User: What chemical problem does this site on D,D-heptose 1,7-bisphosphate phosphatase pose for a minibinder?

Target: MFLDRDGTINEDIEYLHEPEKFSLLPGAGEGLRRLQDMGYRLVIVTNQTGIGLGYFTKEDFYRVNRQMFKALAPYEVKIDKIYFCPHNITEKCTCRKPEIGLIRRAQEDLNLDLSKSYFIGDQTLDIETGRRAGMKTILVQTGKAGKDGQFAVQPDFQVKDLVEAAEVILQEERKPK

Starting binder: MSRFEKIKREIEENQPEPREDLEKMVEEIKRGEITQDSIDLIDFLEELAEKNPDRLQKVAREALDLLKEVLQ

Computed backbone of the complex, before any changes:
């Protein structure tokens, strides 16, 4: 299972770098727990442009992620690994979404089957990333709610939040093949 | 036992072998990858360096220096 962080798991705050401003979205902990209980490994793929812009450091990013792990602990949720792109838009790299370099690294590191995975995010950017990687895609109505305006791409499913994402995935797994 | 708990114990017991585990985690961070263990390790090393710098082993200090450079 691949997820964006900001706007999907936590409240979307521009250039979030202060742990005290971190807040889980309603239903995020429960939704992630349901995905984990279904046997999904949880992988975060996030663009952290503020690092490349010099607005905050990689250390600041790690501190925010520590707060996320603390907030997820009551739900017994384990994030398997977090992959991030630290680059500014003007830098050339293979890791900034919609490039799929971080997904390919996660596939190799964790031996993941992308054809059995979903990419869940709040932006058309995430939907385009999942499409390029050959995954099913789910757009949540939290965060940007698909209104980022970057790509004319349709998700396979559109849901309110991570709880509904888990419900849709459960329904899909129960379908006869 | 987690990767972090193993490294923490080896540093606290003054064992020389944590270098390979530390170098692997630093390389993961350099590639833009993190886990709960890597965050816990960074926090532990920074706290140890601030509060008890004389107890910081050579290999742990070298890893902290590399992390500071990578985390710039």
């Amino acid at each position: 299972m691949f997820l964006d962080r900001d706007g999907t798991i936590n409240e979307d705050i521009e250039y979030l770098h202060e742990p005290e401003k971190f807040s889980l979205l309603p239903g995020a902990g429960e939704g992630l727990r349901r995905l984990q209980d279904m046997g999904y490994r949880l992988v975060i793929v996030t663009n952290q442009t503020g690092i490349g812009l010099g607005y905050f450091t990689k250390e600041d990013f790690y501190r925010v992620n520590r707060q996320m792990f603390k907030a997820l602990a009551p739900y017994e949720v384990k994030i398997d690994k977090i992959y991030f792109c630290p680059h500014n838009i003007t830098e050339k790299c293979t890791c900034r979404k919609p490039e799929i370099g971080l997904i390919r690294r996660a596939q190799e590191d964790l031996n993941l089957d992308l054809s059995k995975s979903y990419f869940i995010g709040d932006q058309t950017l995430d939907i385009e990333t999942g499409r390029r990687a050959g995954m099913k895609t789910i757009l949540v109505q939290t965060g940007k709610a698909g209104k980022d305006g970057q790509f004319a791409v349709q998700p396979d499913f559109q849901v309110k939040d991570l709880v509904e994402a888990a419900e849709v995935i459960l329904q899909e797994e129960r379908k006869p093949k | 036992m987690s990767r972090f708990e193993k490294i923490k114990r080896e540093i606290e017991e003054n064992q020389p072998e944590p270098r390979e585990d530390l170098e692997k985690m630093v390389e993961e961070i350099k590639r833009g990858e993190i886990t709960q263990d890597s965050i816990d390790l960074i926090d532990f090393l920074e706290e140890l360096a601030e509060k008890n710098p004389d107890r910081l082993q050579k290999v742990a200090r070298e890893a902290l220096d590399l992390l500071k450079e990578v985390l710039q």

Reply: The site mixes greasy and charged surfaces. The target's aromatic F61, Y62, F69, Y83 and F84 lie among charged residues such as K58, E59, R66, K81 and R105, beside a strand with backbone groups open to hydrogen bonding. A binder has to cover the rings while accommodating the charges. All structures and binding effects discussed here are computed, not measured in a laboratory.

User: What does E33T/Q36L do to the starting binder?

Reply: This variant is predicted to diminish binding. The binder's loop residue E33 forms salt bridges with the target's K81 and R105, while Q36, in helix 3, rests against target F69. The variant has no reliable placement on the target. Losing the negative charge may matter, but the two substitutions cannot be separated here.

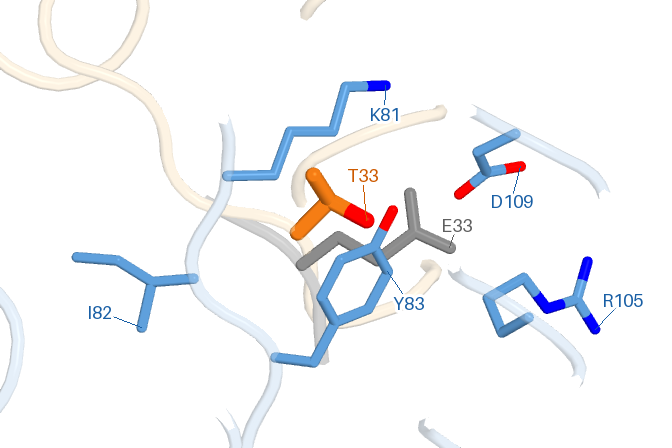
E33T near target K81, Y83, R105 and D109, with the old side chain gray, the new one orange and target residues blue. Dashes in these pictures mark polar contacts in a single prediction; the discussion ignores those that don't recur across predictions.

User: And T35Y/I39V?

Reply: The pair is predicted to diminish binding. Binder T35, in the loop, touches target K81, and I39, in helix 3, nestles among target Y62, N65, R66 and F69. Tyrosine adds bulk and valine removes a carbon. Either could spoil the fit, and the variant's position is uncertain.

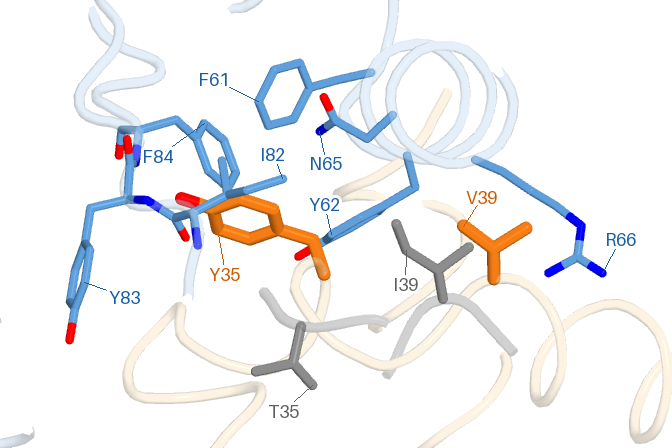
T35Y/I39V laid onto the earlier design's pose, near target Y62, N65, R66 and I82.

User: What about I39P/V70I?

Reply: These substitutions are predicted to diminish binding, with no dependable docking. Proline plausibly distorts helix 3 and sacrifices I39's packing. Binder V70, in helix 4, only grazes target K58, though its substitution may contribute too.

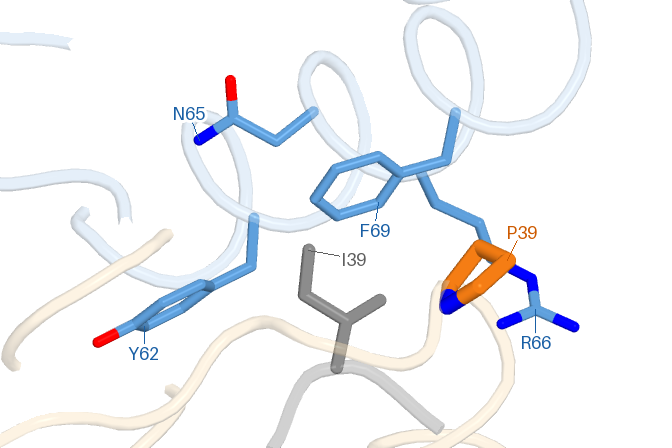
I39P laid onto the earlier design's pose, near target Y62, N65, R66 and F69.

User: How does L71E fare?

Reply: It is predicted to diminish binding. The binder's L71, in helix 4, lies against target K58 and Y62, and with glutamate no clear pose emerges. A carboxylate is probably a poor replacement for a hydrophobic group beside that ring.

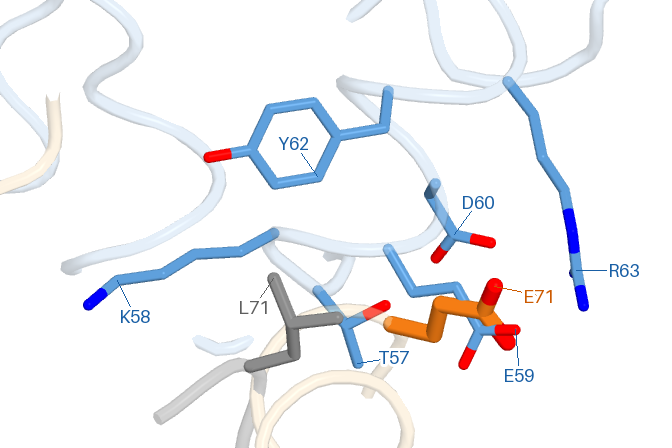
L71E laid onto the earlier design's pose, near target K58, E59 and Y62.

User: What happens with I34M?

Reply: I34M is predicted to boost binding and becomes the running best. In the binder's loop, isoleucine contacts target F61, Y62, I82 and F84. Methionine gives up packing against I82 but keeps the backbone hydrogen bond to it, along with the aromatic contacts. Its flexible, unbranched chain may settle more easily among the rings. Binder L71 also gains a backbone hydrogen bond with target K58 and contact with E59.

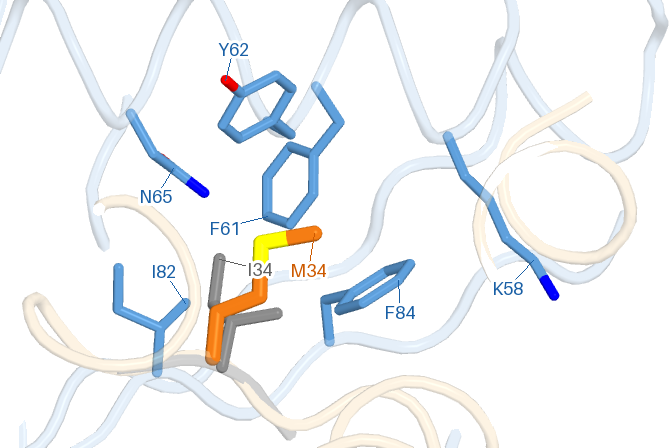
I34M among target F61, Y62, I82 and F84.

User: And V70A/Q72R on top of that?

Reply: Together they are predicted to boost binding greatly, so both join M34 in the running best. Position 70 and the terminal position 72 only brush target K58, before and after. Elsewhere, binder E46 gains a hydrogen bond to target Y62 and a salt bridge with R63, and binder R31 settles against target R105. Binder E33 loses its packing against R105, and L71 its backbone bond to K58. The benefit may be indirect, and neither substitution can be credited alone.

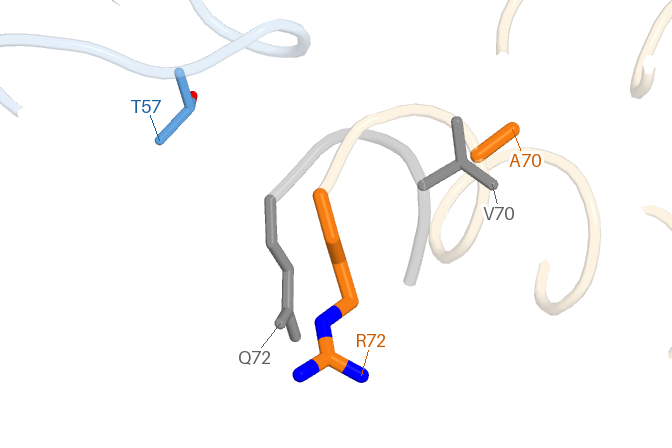
Q72R and V70A, with target T57.

User: What does V26A/Q36L do?

Reply: It is predicted to diminish binding. Binder position 26, in helix 2, has no lasting target contact in either form, and L36 still meets target F69. However, the binder loses E46's salt bridge with target R63 and a backbone bond between L71 and target E59.

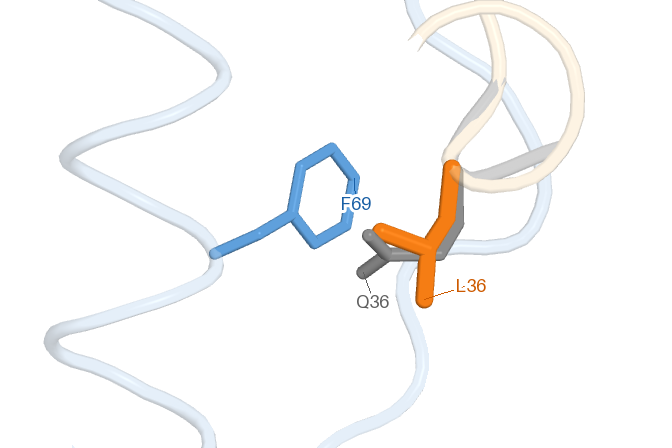
Q36L beside target F69.

User: And Q36L alone?

Reply: By itself, Q36L is also predicted to diminish binding, so the decline does not require V26A. Contact with target F69 persists, but binder E46 again loses its bridge to R63. A greasier side chain beside a ring is apparently no automatic gain.

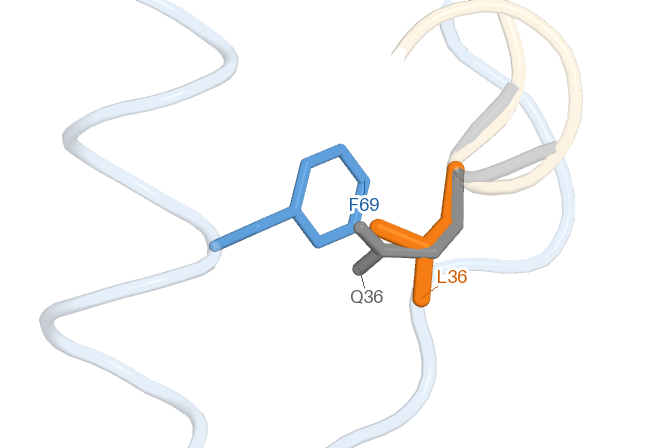
The single Q36L substitution next to target F69.

User: What about K30E/T35D?

Reply: This variant is predicted to leave binding about the same, and the running best stands. Binder residue 30, in helix 2, hydrogen-bonds to target K58 through its backbone, which may explain why reversing its charge is tolerated. D35 touches target K81 as threonine does.

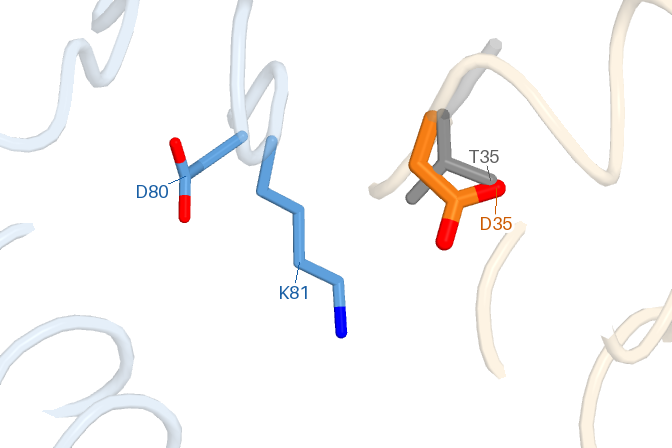
T35D near target D80 and K81.

User: Does T35D behave differently alone?

Reply: No, it is predicted to leave binding essentially unchanged and is not carried forward. Aspartate stays against target K81 without forming a salt bridge, and a new contact between binder E33 and target R105 brings no evident advantage.

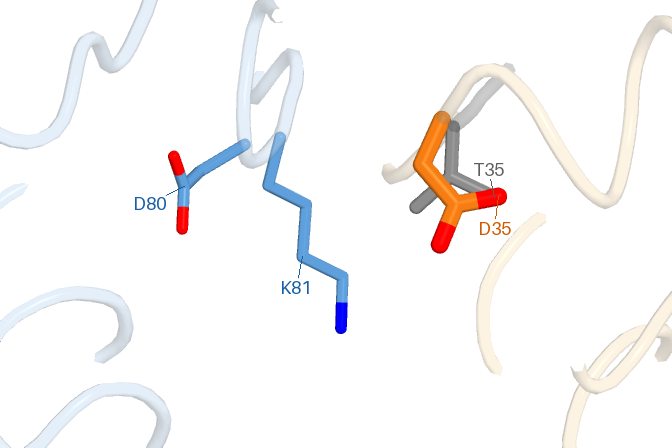
The single T35D substitution beside target D80 and K81.

User: And T35I?

Reply: Isoleucine is predicted to diminish binding sharply. Where threonine leans on target K81, the variant has no trustworthy pose. Since aspartate is tolerated, while isoleucine and the tyrosine-containing pair are not, this position seems to prefer a small polar side chain.

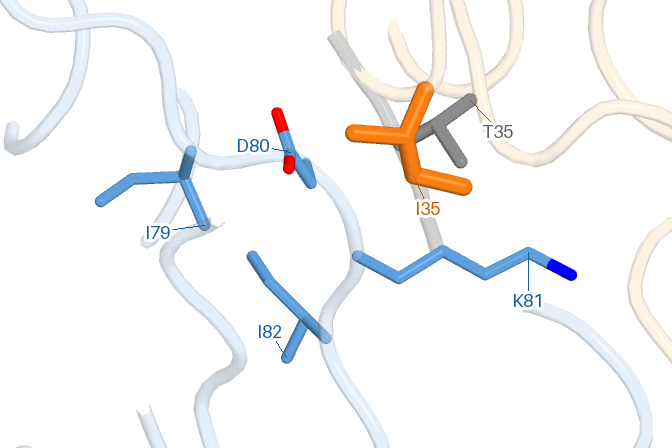
T35I near target I79, D80, K81 and I82.

User: How does M34V/E46K fare?

Reply: The combination is predicted to diminish binding substantially. The shorter V34 touches target I82 but no longer reaches F61, and nearby binder G32 loses its backbone bond to target F84. In helix 3, K46 turns a like-charge encounter with target E59 into a salt bridge, but forfeits the bonds to Y62 and R63. Either substitution could be responsible.

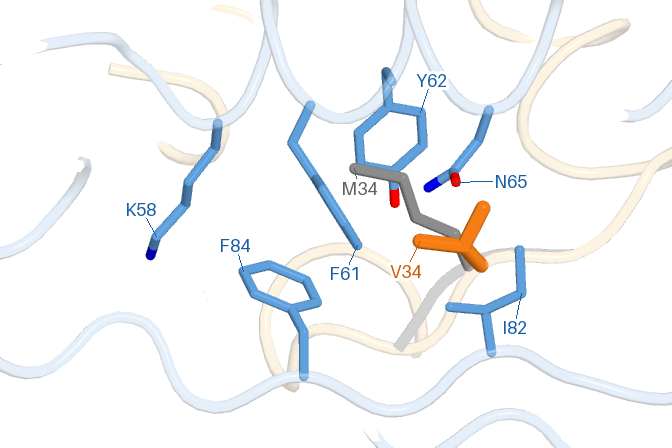
M34V among target F61, Y62, I82 and F84.

User: What does R72Y do?

Reply: It is predicted to diminish binding markedly. Arginine only skims target K58, and tyrosine makes no persistent contact. Binder K68 loses its packing against target E59, and L71 its backbone bond to that residue. Arginine may help position the end of helix 4, though its own contacts do not explain so large an effect.

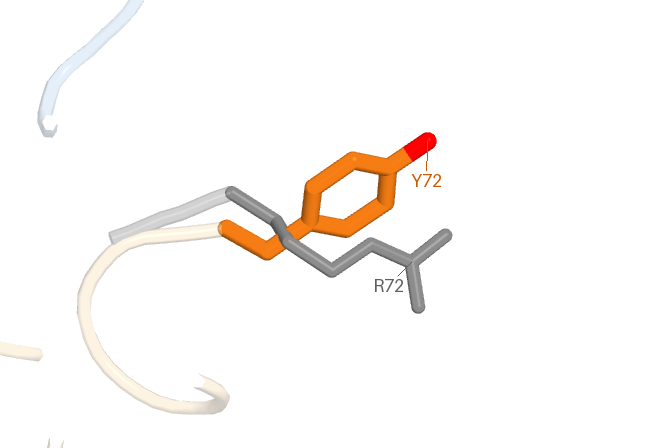
R72Y, with no target residue close enough to be drawn.

User: And L71H?

Reply: Histidine is predicted to diminish binding severely. Leucine fits against target K58, E59 and Y62, whereas this variant cannot be placed with confidence. Taken with L71E, this suggests that the spot needs a nonpolar side chain.

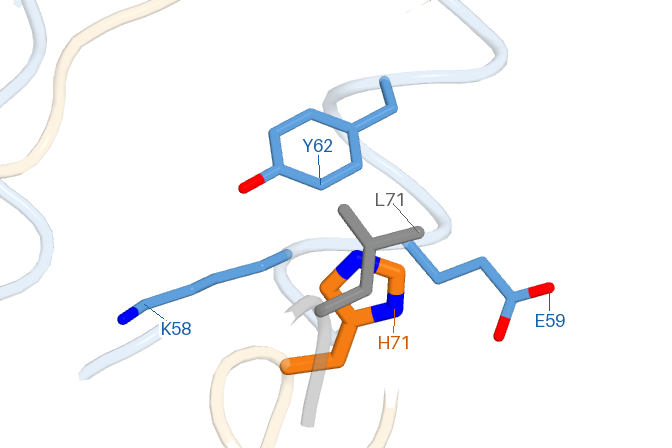
L71H near target K58, E59 and Y62.

User: What about E33P/E46D?

Reply: These are predicted to diminish binding considerably. P33 still lies against target K81 and Y83 but cannot form salt bridges with K81 and R105. D46 keeps its charge yet loses steady contact with the target, probably because it is too short to reach Y62 and R63. Binder E28's bridge to K81 also disappears. How much each substitution costs is unresolved.

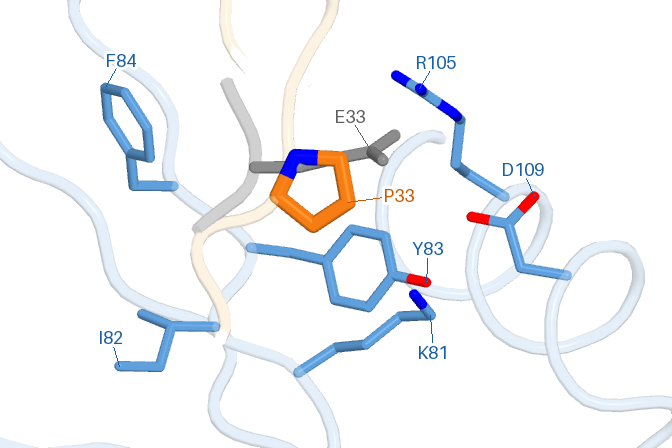
E33P near target K81, Y83, R105 and D109.

User: And Q36D?

Reply: Q36D is predicted to diminish binding. Aspartate keeps the contact with target F69 and adds a salt bridge with K78, so the contacts do not explain the decline. Glutamine's neutral, polar amide may simply suit this spot better than either a charge or leucine's hydrocarbon.

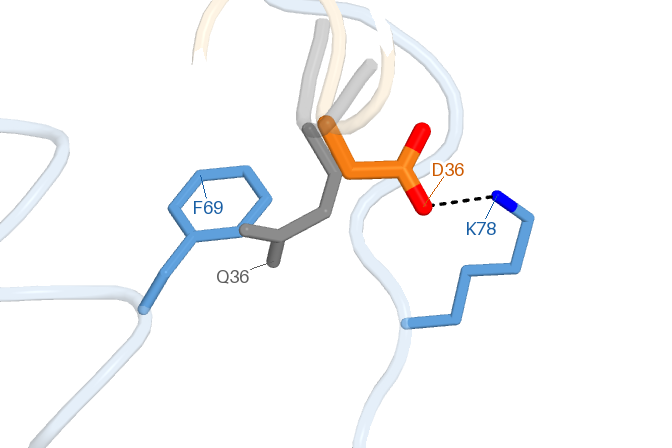
Q36D with target F69 and K78.

User: Which design is best overall, and what does this target want from a binder?

Reply: The best carries I34M/V70A/Q72R and is predicted to boost binding greatly over the start, with a confidently modelled interface.

Final binder: MSRFEKIKREIEENQPEPREDLEKMVEEIKRGEMTQDSIDLIDFLEELAEKNPDRLQKVAREALDLLKEALR

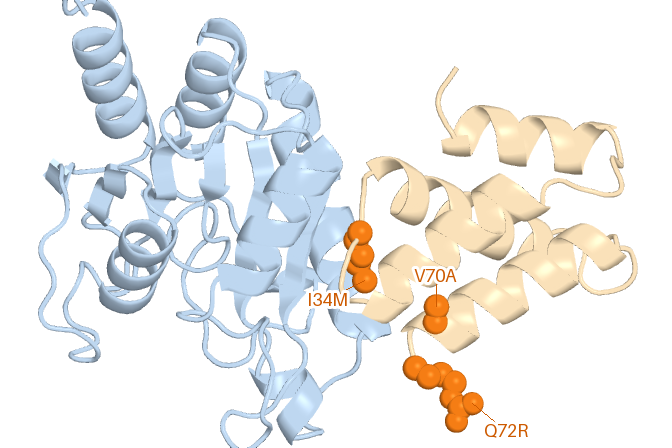
The whole final complex, with the target pale blue, the binder pale orange and side chains that differ from the start as orange spheres.

The predictions favor a binder loop that pairs with the target's strand, through backbone bonds from G32 to target F84 and from M34 to target I82. Hydrophobic side chains cover the aromatic patch: methionine at 34 against target F61, Y62 and F84, and I39, I42 and L71 around target Y62.

Acidic binder residues meet the surrounding positive charges, with E28 at target K81, E33 at K81 and R105, D43 at R66, and E46 at R63. The predictions also favor a small polar residue at binder position 35, glutamine at 36, and A70 together with R72.

They disfavor polar replacements for L71, large or greasy residues at 35, leucine or aspartate at 36, and tyrosine at 72. Shortening M34 or I39, introducing proline at 33 or 39, and replacing E33 or E46 also look risky, although that evidence comes only from paired substitutions.